# Reading a nanobody's interface with a NIPSNAP family protein

The starting design is a nanobody (VHH) that rests mainly against a helical face of its target, a NIPSNAP family protein from Paraburkholderia, while also reaching nearby strands. All structures and binding outcomes here are computed, with nothing measured in the laboratory.

Target sequence: MIYELRQYTPNPEKESIMRERFLKTLPLFEKHGLTLVFATNPVEDPRQLWYVLSFESEPARVAAWAAFLADPEWLEIKKQSEVGGPVLQEIKKSILAGDSAVAEALAASK

Starting nanobody: QVQLQESGGGLVQAGGSLRLSCAASGNIDSNNDFGWYRQAPGKEREFVAAIDSKGETYYADSVKGRFTISRDNAKNTVYLQMNSLKPEDTAVYYCASWNDRYWGQGTQVTVSS

Here is the predicted structure of the unmutated complex.
């Protein structure tokens, strides 16, 4: 199991468009195996969107993104959301893996 | 935000080779993953190859053994070496950044028999 943390900073006046696009994207994530774990906002900058995806493995992550980016519905959603210009100013991504000793300890505690 | 510029497309005879380039610029995350896709007229865009931030490569079955994806992180450039080209490889080829979910403008590859 691996995780991908994504941190979005919207362009000025694009916060609502970013959030609306994200909500429209969630069914496509499910369709292509990008499993949403949670989505939230940092307290220090609530305009940002932070979310975590989970995947069974790196090959599964690659396959899921490959399929999602080719989906005509995503291509249309992106096109329509960016008629007035780019929605996002910055994207940060981190690939996260669990410490196996920590994971065993958490499973034992239930 | 990342900007992508494809180049290297053109007309080539079956059995020939081409090397596509994708120059990435802008706010590039060192953990970025890149891919190549293609779209023939009247068909859906399909996955061709991907390279992750660690340099691991992935290929569609239709191009495995003929195409090679690589990256030069110092130049922020992704390459697609296409060998043993067939007429069915004719398409517009797109470079994609998975982090930014952006596509380049595409470069035309035409393989004549």
């Amino acid at each position: 199991m691996i995780y991908e943390l994504r941190q979005y900073t919207p362009n000025p006046e694009k916060e609502s468009i970013m959030r609306e696009r994200f909500l429209k994207t969630l069914p496509l994530f499910e369709k292509h195996g990008l499993t949403l774990v949670f989505a939230t906002n940092p307290v220090e900058d609530p305009r940002q969107l932070w979310y975590v995806l989970s995947f069974e493995s790196e090959p599964a992550r690659v396959a899921a993104w490959a399929a999602f980016l080719a989906d005509p519905e995503w291509l249309e959603i992106k096109k329509q959301s960016e008629v007035g210009g780019p929605v996002l100013q910055e994207i940060k991504k981190s690939i996260l893996a669990g410490d196996s000793a920590v994971a065993e300890a958490l499973a034992a505690s239930k | 935000q990342v900007q992508l510029q494809e180049s290297g497309g053109g007309l080539v005879q079956a059995g020939g080779s081409l090397r596509l380039s994708c120059a990435a610029s802008g706010n590039i995350d060192s953990n970025n993953d890149f891919g190549w896709y293609r779209q023939a007229p009247g068909k859906e865009r399909e996955f061709v190859a991907a390279i992750d931030s660690k340099g691991e490569t992935y290929y569609a079955d239709s191009v495995k053994g003929r195409f090679t994806i690589s990256r030069d992180n110092a130049k922020n450039t992704v390459y697609l070496q296409m060998n043993s080209l067939k007429p069915e490889d004719t398409a517009v080829y797109y470079c994609a950044s998975w982090n930014d979910r952006y596509w380049g403008q595409g470069t035309q590859v035409t393989v004549s028999s």

Numbering runs sequentially along each chain and follows no antibody scheme. The binder's CDR3 residues W98 and R101, with framework residues Y37, F47 and W103, cover the target's helical surface from V62 to L75. Binder Y58 in CDR2 lies against target P59 and V62. In CDR1, binder N31 hydrogen-bonds to target K93, and binder D33 forms salt bridges with target R61 and K93.

Every replacement is made in the nanobody and compared with the working design, the best one so far.

## Trial 1

What happens when D29->N, S97->R and N99->I are combined?

The variant is predicted to bind far worse, and no reliable pose emerges. Binder D29 and S97 had little or no target contact, while N99 hydrogen-bonded to target R6 and K93. Isoleucine's side chain cannot hydrogen-bond, but the blame cannot be assigned to one replacement.

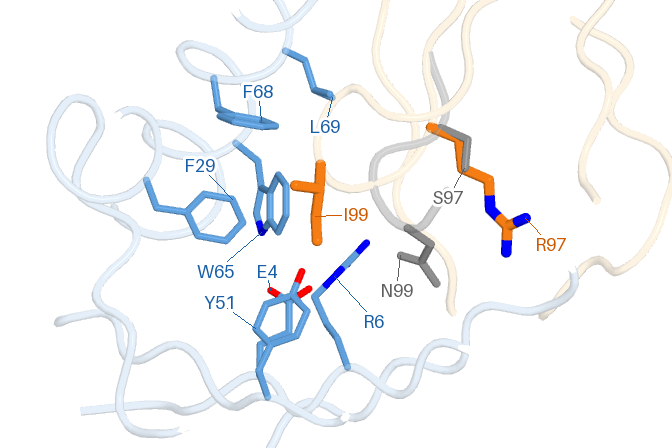
N99->I and S97->R overlaid on the earlier pose near target R6, W65 and L69, with old side chains gray, new ones orange and target residues blue. Dashes in these pictures mark polar contacts in a single prediction; the text goes by what most predictions agree on, which may be fewer bonds.

## Trial 2

How do D33->W, D52->E and Y58->F fare together?

They are predicted to weaken binding greatly, leaving the placement uncertain. Tryptophan cannot reproduce binder D33's salt bridges, glutamate keeps a negative charge at position 52, and phenylalanine lacks Y58's hydroxyl. Their separate effects are unknown.

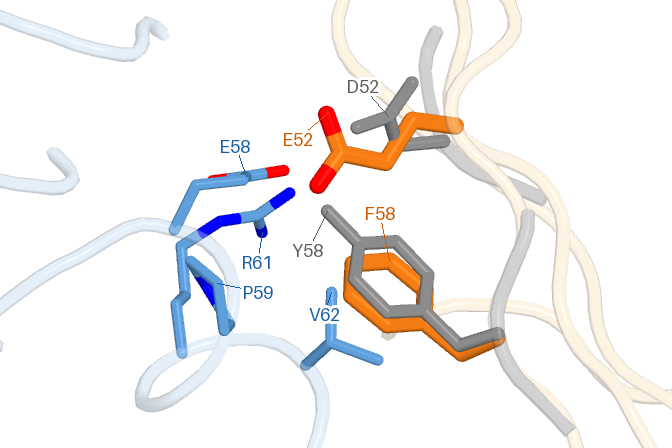
Y58->F and D52->E overlaid on the earlier pose beside target E58, P59, R61 and V62.

## Trial 3

What does D52->N do in CDR2?

This design is predicted to bind far better and becomes the working design. Aspartate sat near the like-charged target E58, whereas asparagine hydrogen-bonds to it, probably turning repulsion into attraction. Binder W103 also gains contact with target W74, although binder E56 now lies near target E58.

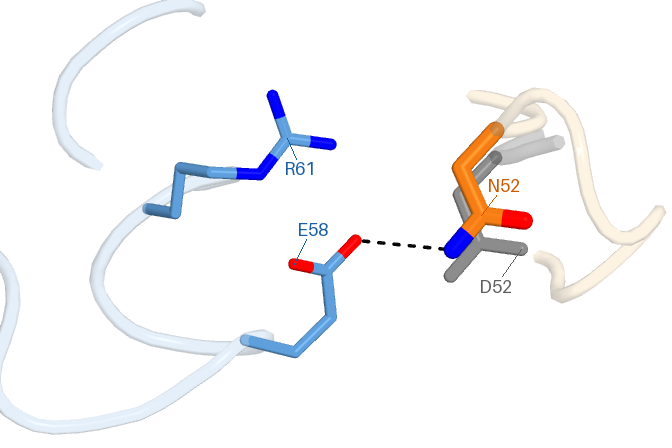
D52->N beside target E58 and R61.

## Trial 4

How does K54->R, also in CDR2, affect binding?

Predicted binding is about the same, so K54 stays. Lysine had no consistent partner, and arginine forms a salt bridge with target E58. Binder W103 loses its contact with target W74, which may offset that gain.

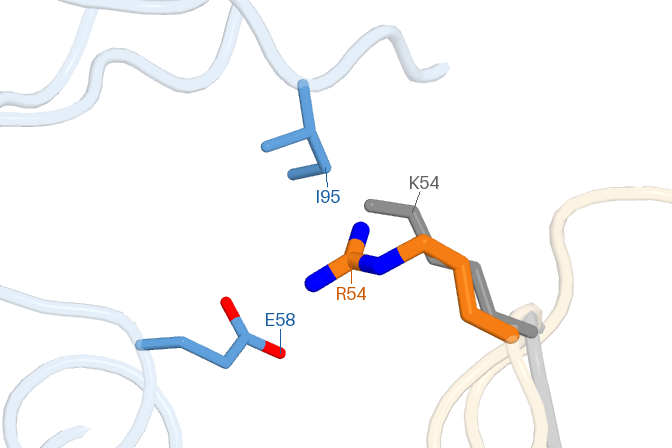
K54->R with target E58 and I95.

## Trial 5

What follows from Y58->D?

Binding is predicted to weaken sharply, with no dependable pose. The binder's tyrosine covered target P59 and V62. Aspartate probably suits this nonpolar patch poorly and brings negative charge toward target E58.

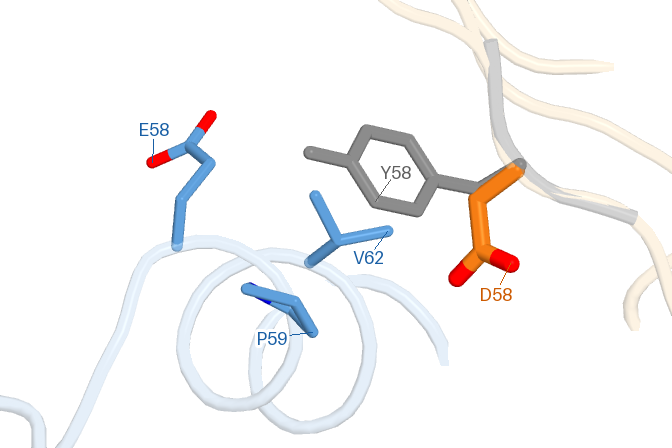
Y58->D overlaid on the earlier pose near target E58, P59 and V62.

## Trial 6

What is the effect of W98->F in CDR3?

It is predicted to strengthen binding and is carried forward. Phenylalanine keeps tryptophan's contacts with target W65, A66 and L69 but gives up V62. The smaller ring may fit more comfortably, though the contacts alone do not explain the gain.

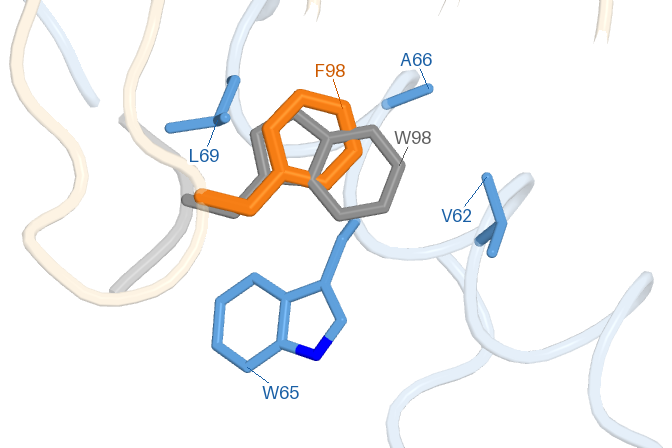
W98->F among target V62, W65, A66 and L69.

## Trial 7

Next door, what does S97->D do?

The prediction is essentially unchanged, and S97 remains. Both side chains only graze target L69, so the added charge apparently has little to interact with.

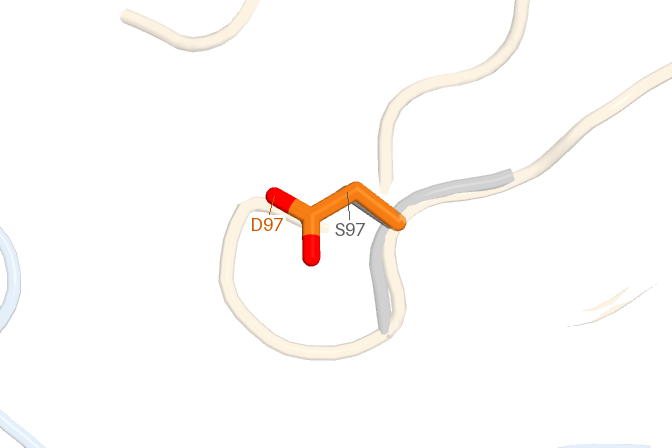
S97->D, with no target residue near enough to be drawn.

## Trial 8

How does the charge reversal D100->R fare?

It is predicted to bind about as well and is not kept. Arginine rests against target I91, which aspartate hardly reached. Binder Y37 gains contact with target L69 as binder R101 loses it, and R101 adds a backbone hydrogen bond to target W74, all without evident net benefit.

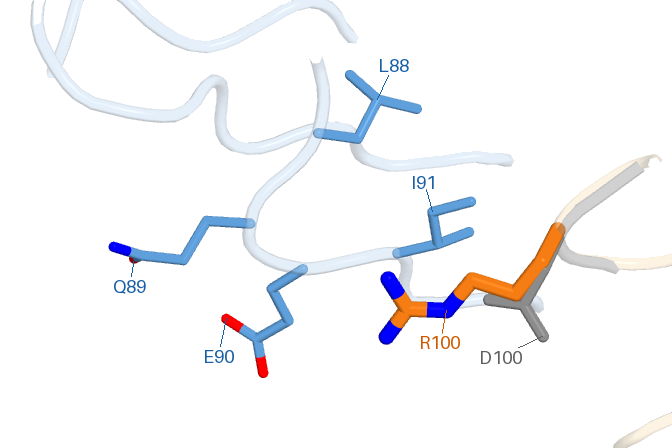
D100->R beside target L88, Q89, E90 and I91.

## Trial 9

What comes of Y102->M in CDR3?

The variant is predicted to bind better and takes over as the working design. Tyrosine only brushed target K78, and methionine brushes target K78 and L69. The benefit may be indirect: binder N31 settles against target K93, binder Y37 reaches target L69, and binder R101 gains a backbone hydrogen bond to target W74.

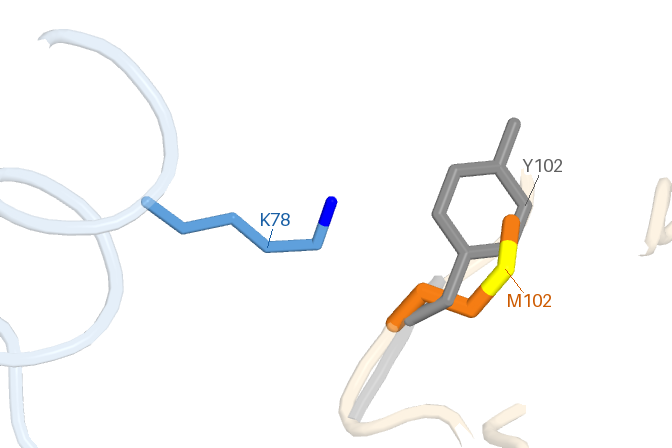
Y102->M near target K78.

## Trial 10

What does N52->Y do?

It is predicted to weaken binding greatly, so N52 stays. Tyrosine trades the hydrogen bond to target E58 for packing against target R61 and V62. Its bulk may shift the nanobody, since binder N31 stops packing against target K93 and binder F98 leaves target A66.

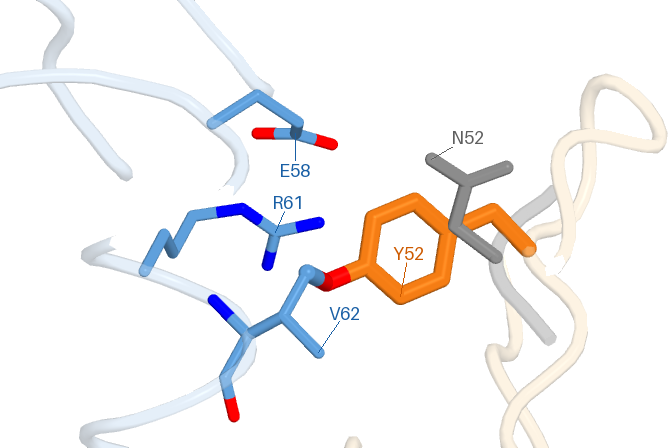
N52->Y with target E58, R61 and V62.

## Trial 11

How does F98->Q compare?

Predicted binding holds about level, and F98 is retained. Glutamine still touches target W65 and exchanges A66 and L69 for hydrogen bonds to target E4 and K93. These bonds may compensate for the lost packing, even as binder Y37 loses its bond to target A66 and binder D33 nears the like-charged target E58.

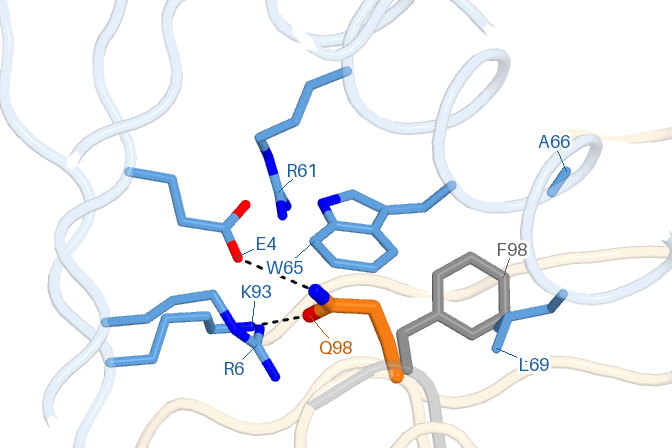
F98->Q among target E4, W65, A66, L69 and K93.

## Trial 12

What do A50->V, Y58->V and M102->D do together?

The combination is predicted to bind worse and is dropped. Binder V50 and D102 press closer to target V62 and K78, respectively, but V58 keeps only target V62 and loses P59. That loss may matter, though no replacement is isolated.

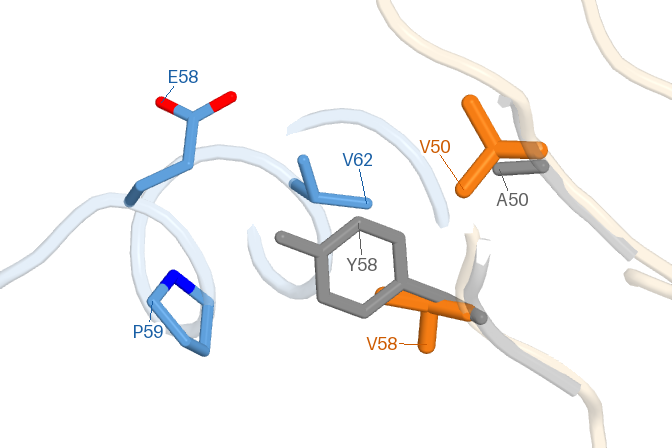
Y58->V and A50->V near target E58, P59 and V62.

## Trial 13

What is the effect of N27->R in CDR1?

No real change in binding is predicted, so N27 stays. Asparagine skimmed target Q89 and E90, and arginine forms a salt bridge with the latter. At the interface's edge, water may compete well with such a pair.

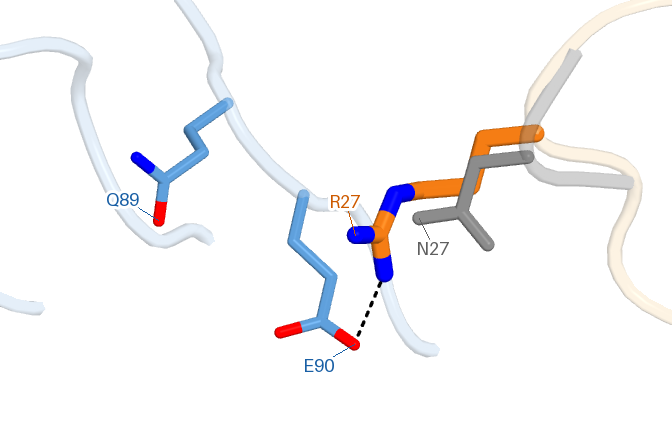
N27->R beside target Q89 and E90.

## Trial 14

What happens with D33->K?

The nanobody is predicted to bind far worse and has no convincing pose. Aspartate paired with target R61 and K93, so lysine probably replaces attraction with repulsion.

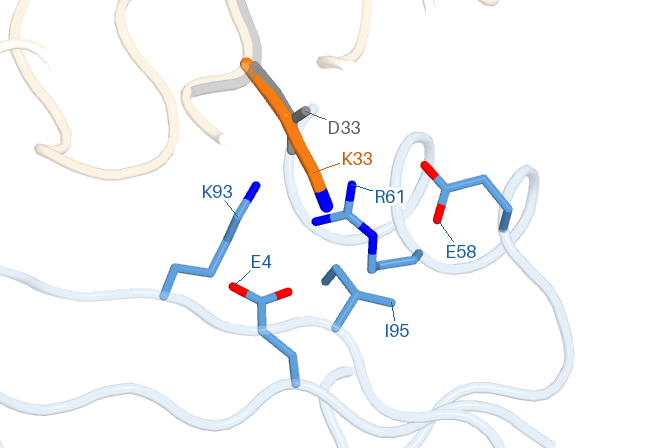
D33->K overlaid on the earlier pose near target E58, R61 and K93.

## Trial 15

How do D29->F, N32->Y and R101->Q fare as a group?

They are predicted to strengthen binding, and all enter the working design. Binder positions 29 and 32 go from faint contact around target K93 to nothing consistent. Binder R101 sat near the positive target R6 and R21. Glutamine removes that charge and lies against target F68, L69, W74 and K78, giving up W65 and the hydrogen bonds to Y8 and W74.

Elsewhere, binder W103 gains target A70, while binder N99 loses its contacts with target K93 and binder N31 stops packing there. Relieved repulsion is a plausible cause, but the credit belongs to the group.

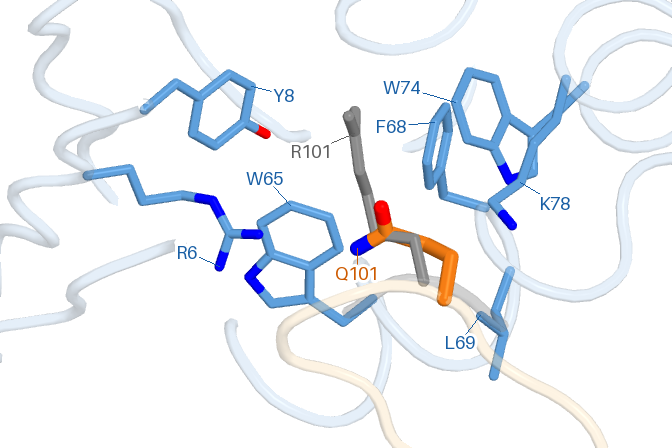
R101->Q among target R6, Y8, F68, L69, W74 and K78.

## Trial 16

What does N99->G do in CDR3?

Binding is predicted to weaken, so N99 stays. The backbone hydrogen bond to target R6 survives, leaving the result unexplained by contacts. Glycine may make the loop too flexible.

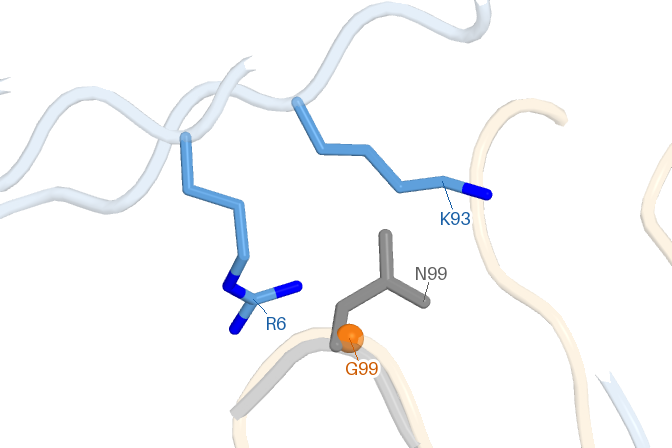
N99->G near target R6 and K93.

## Trial 17

How does F98->L compare?

The leucine variant is predicted to bind worse and is set aside. It touches the same target W65, A66 and L69, while binder D100 gains target I91 and binder W103 loses target A70. Leucine may offer neither a flat ring's fit nor glutamine's compensating hydrogen bonds.

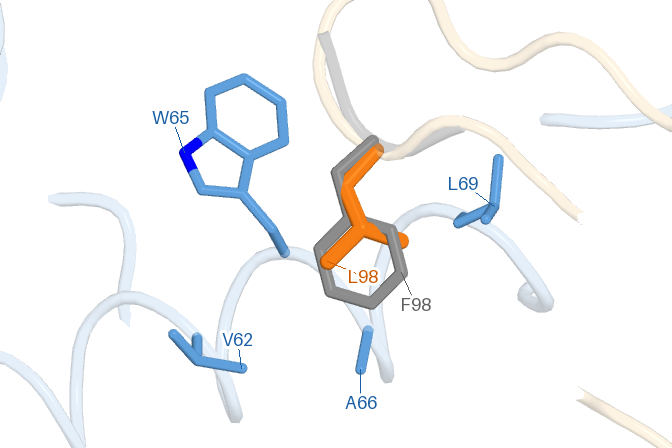
F98->L among target V62, W65, A66 and L69.

## Trial 18

What comes of S53->E, N99->A and M102->E together?

They are predicted to weaken binding greatly and are discarded. Binder E53 and E102 turn glancing contacts into salt bridges with target K93 and K78, respectively, though E102 also nears the negative target E82. Binder A99 keeps the backbone bond to target R6, and binder Q101 gains target W65.

However, binder N31 loses its bond to the backbone of target K93, and binder Y37 and W103 lose target L69 and A70, respectively. These losses may outweigh the new salt bridges, with no single replacement clearly responsible.

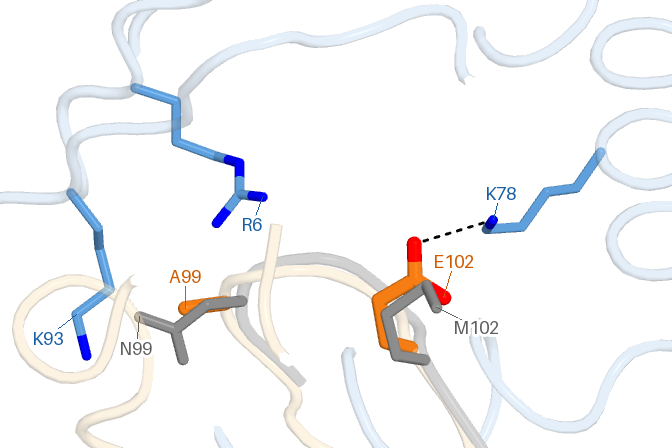
N99->A and M102->E with target R6, K78 and K93.

## What this target wants from a binder

The best design comes from trial 15 and carries D29->F, N32->Y, D52->N, W98->F, R101->Q and Y102->M. It is predicted to bind far better than the starting design, with a confidently modelled interface.

Final nanobody: QVQLQESGGGLVQAGGSLRLSCAASGNIFSNYDFGWYRQAPGKEREFVAAINSKGETYYADSVKGRFTISRDNAKNTVYLQMNSLKPEDTAVYYCASFNDQMWGQGTQVTVSS

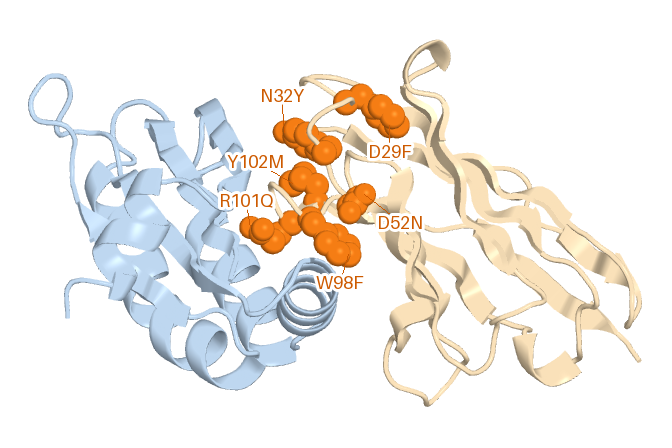
The final complex, with the target pale blue, the binder pale orange and side chains that differ from the start shown as orange spheres.

The predictions favor covering the target's nonpolar helical face, from W65 to L75, with binder Y37, F47, F98, Q101 and W103. At binder position 98, phenylalanine fares better than tryptophan or leucine, and glutamine does about as well. Neutral glutamine at 101 appears suitable, though it is tested only in a group, and methionine is preferred to tyrosine at 102.

Around that core, they favor a small, neutral hydrogen-bonding side chain at binder 52 facing target E58, an acid at binder 33 for target R61 and K93, and tyrosine at binder 58 over target P59 and V62. Binder N31 and N99 supply hydrogen bonds to target K93 and R6, respectively.

The predictions argue against an acid or a bulky ring at binder position 52, positive charge at 33, aspartate at 58 and glycine at 99. Extra salt bridges around the rim bring no clear predicted gain.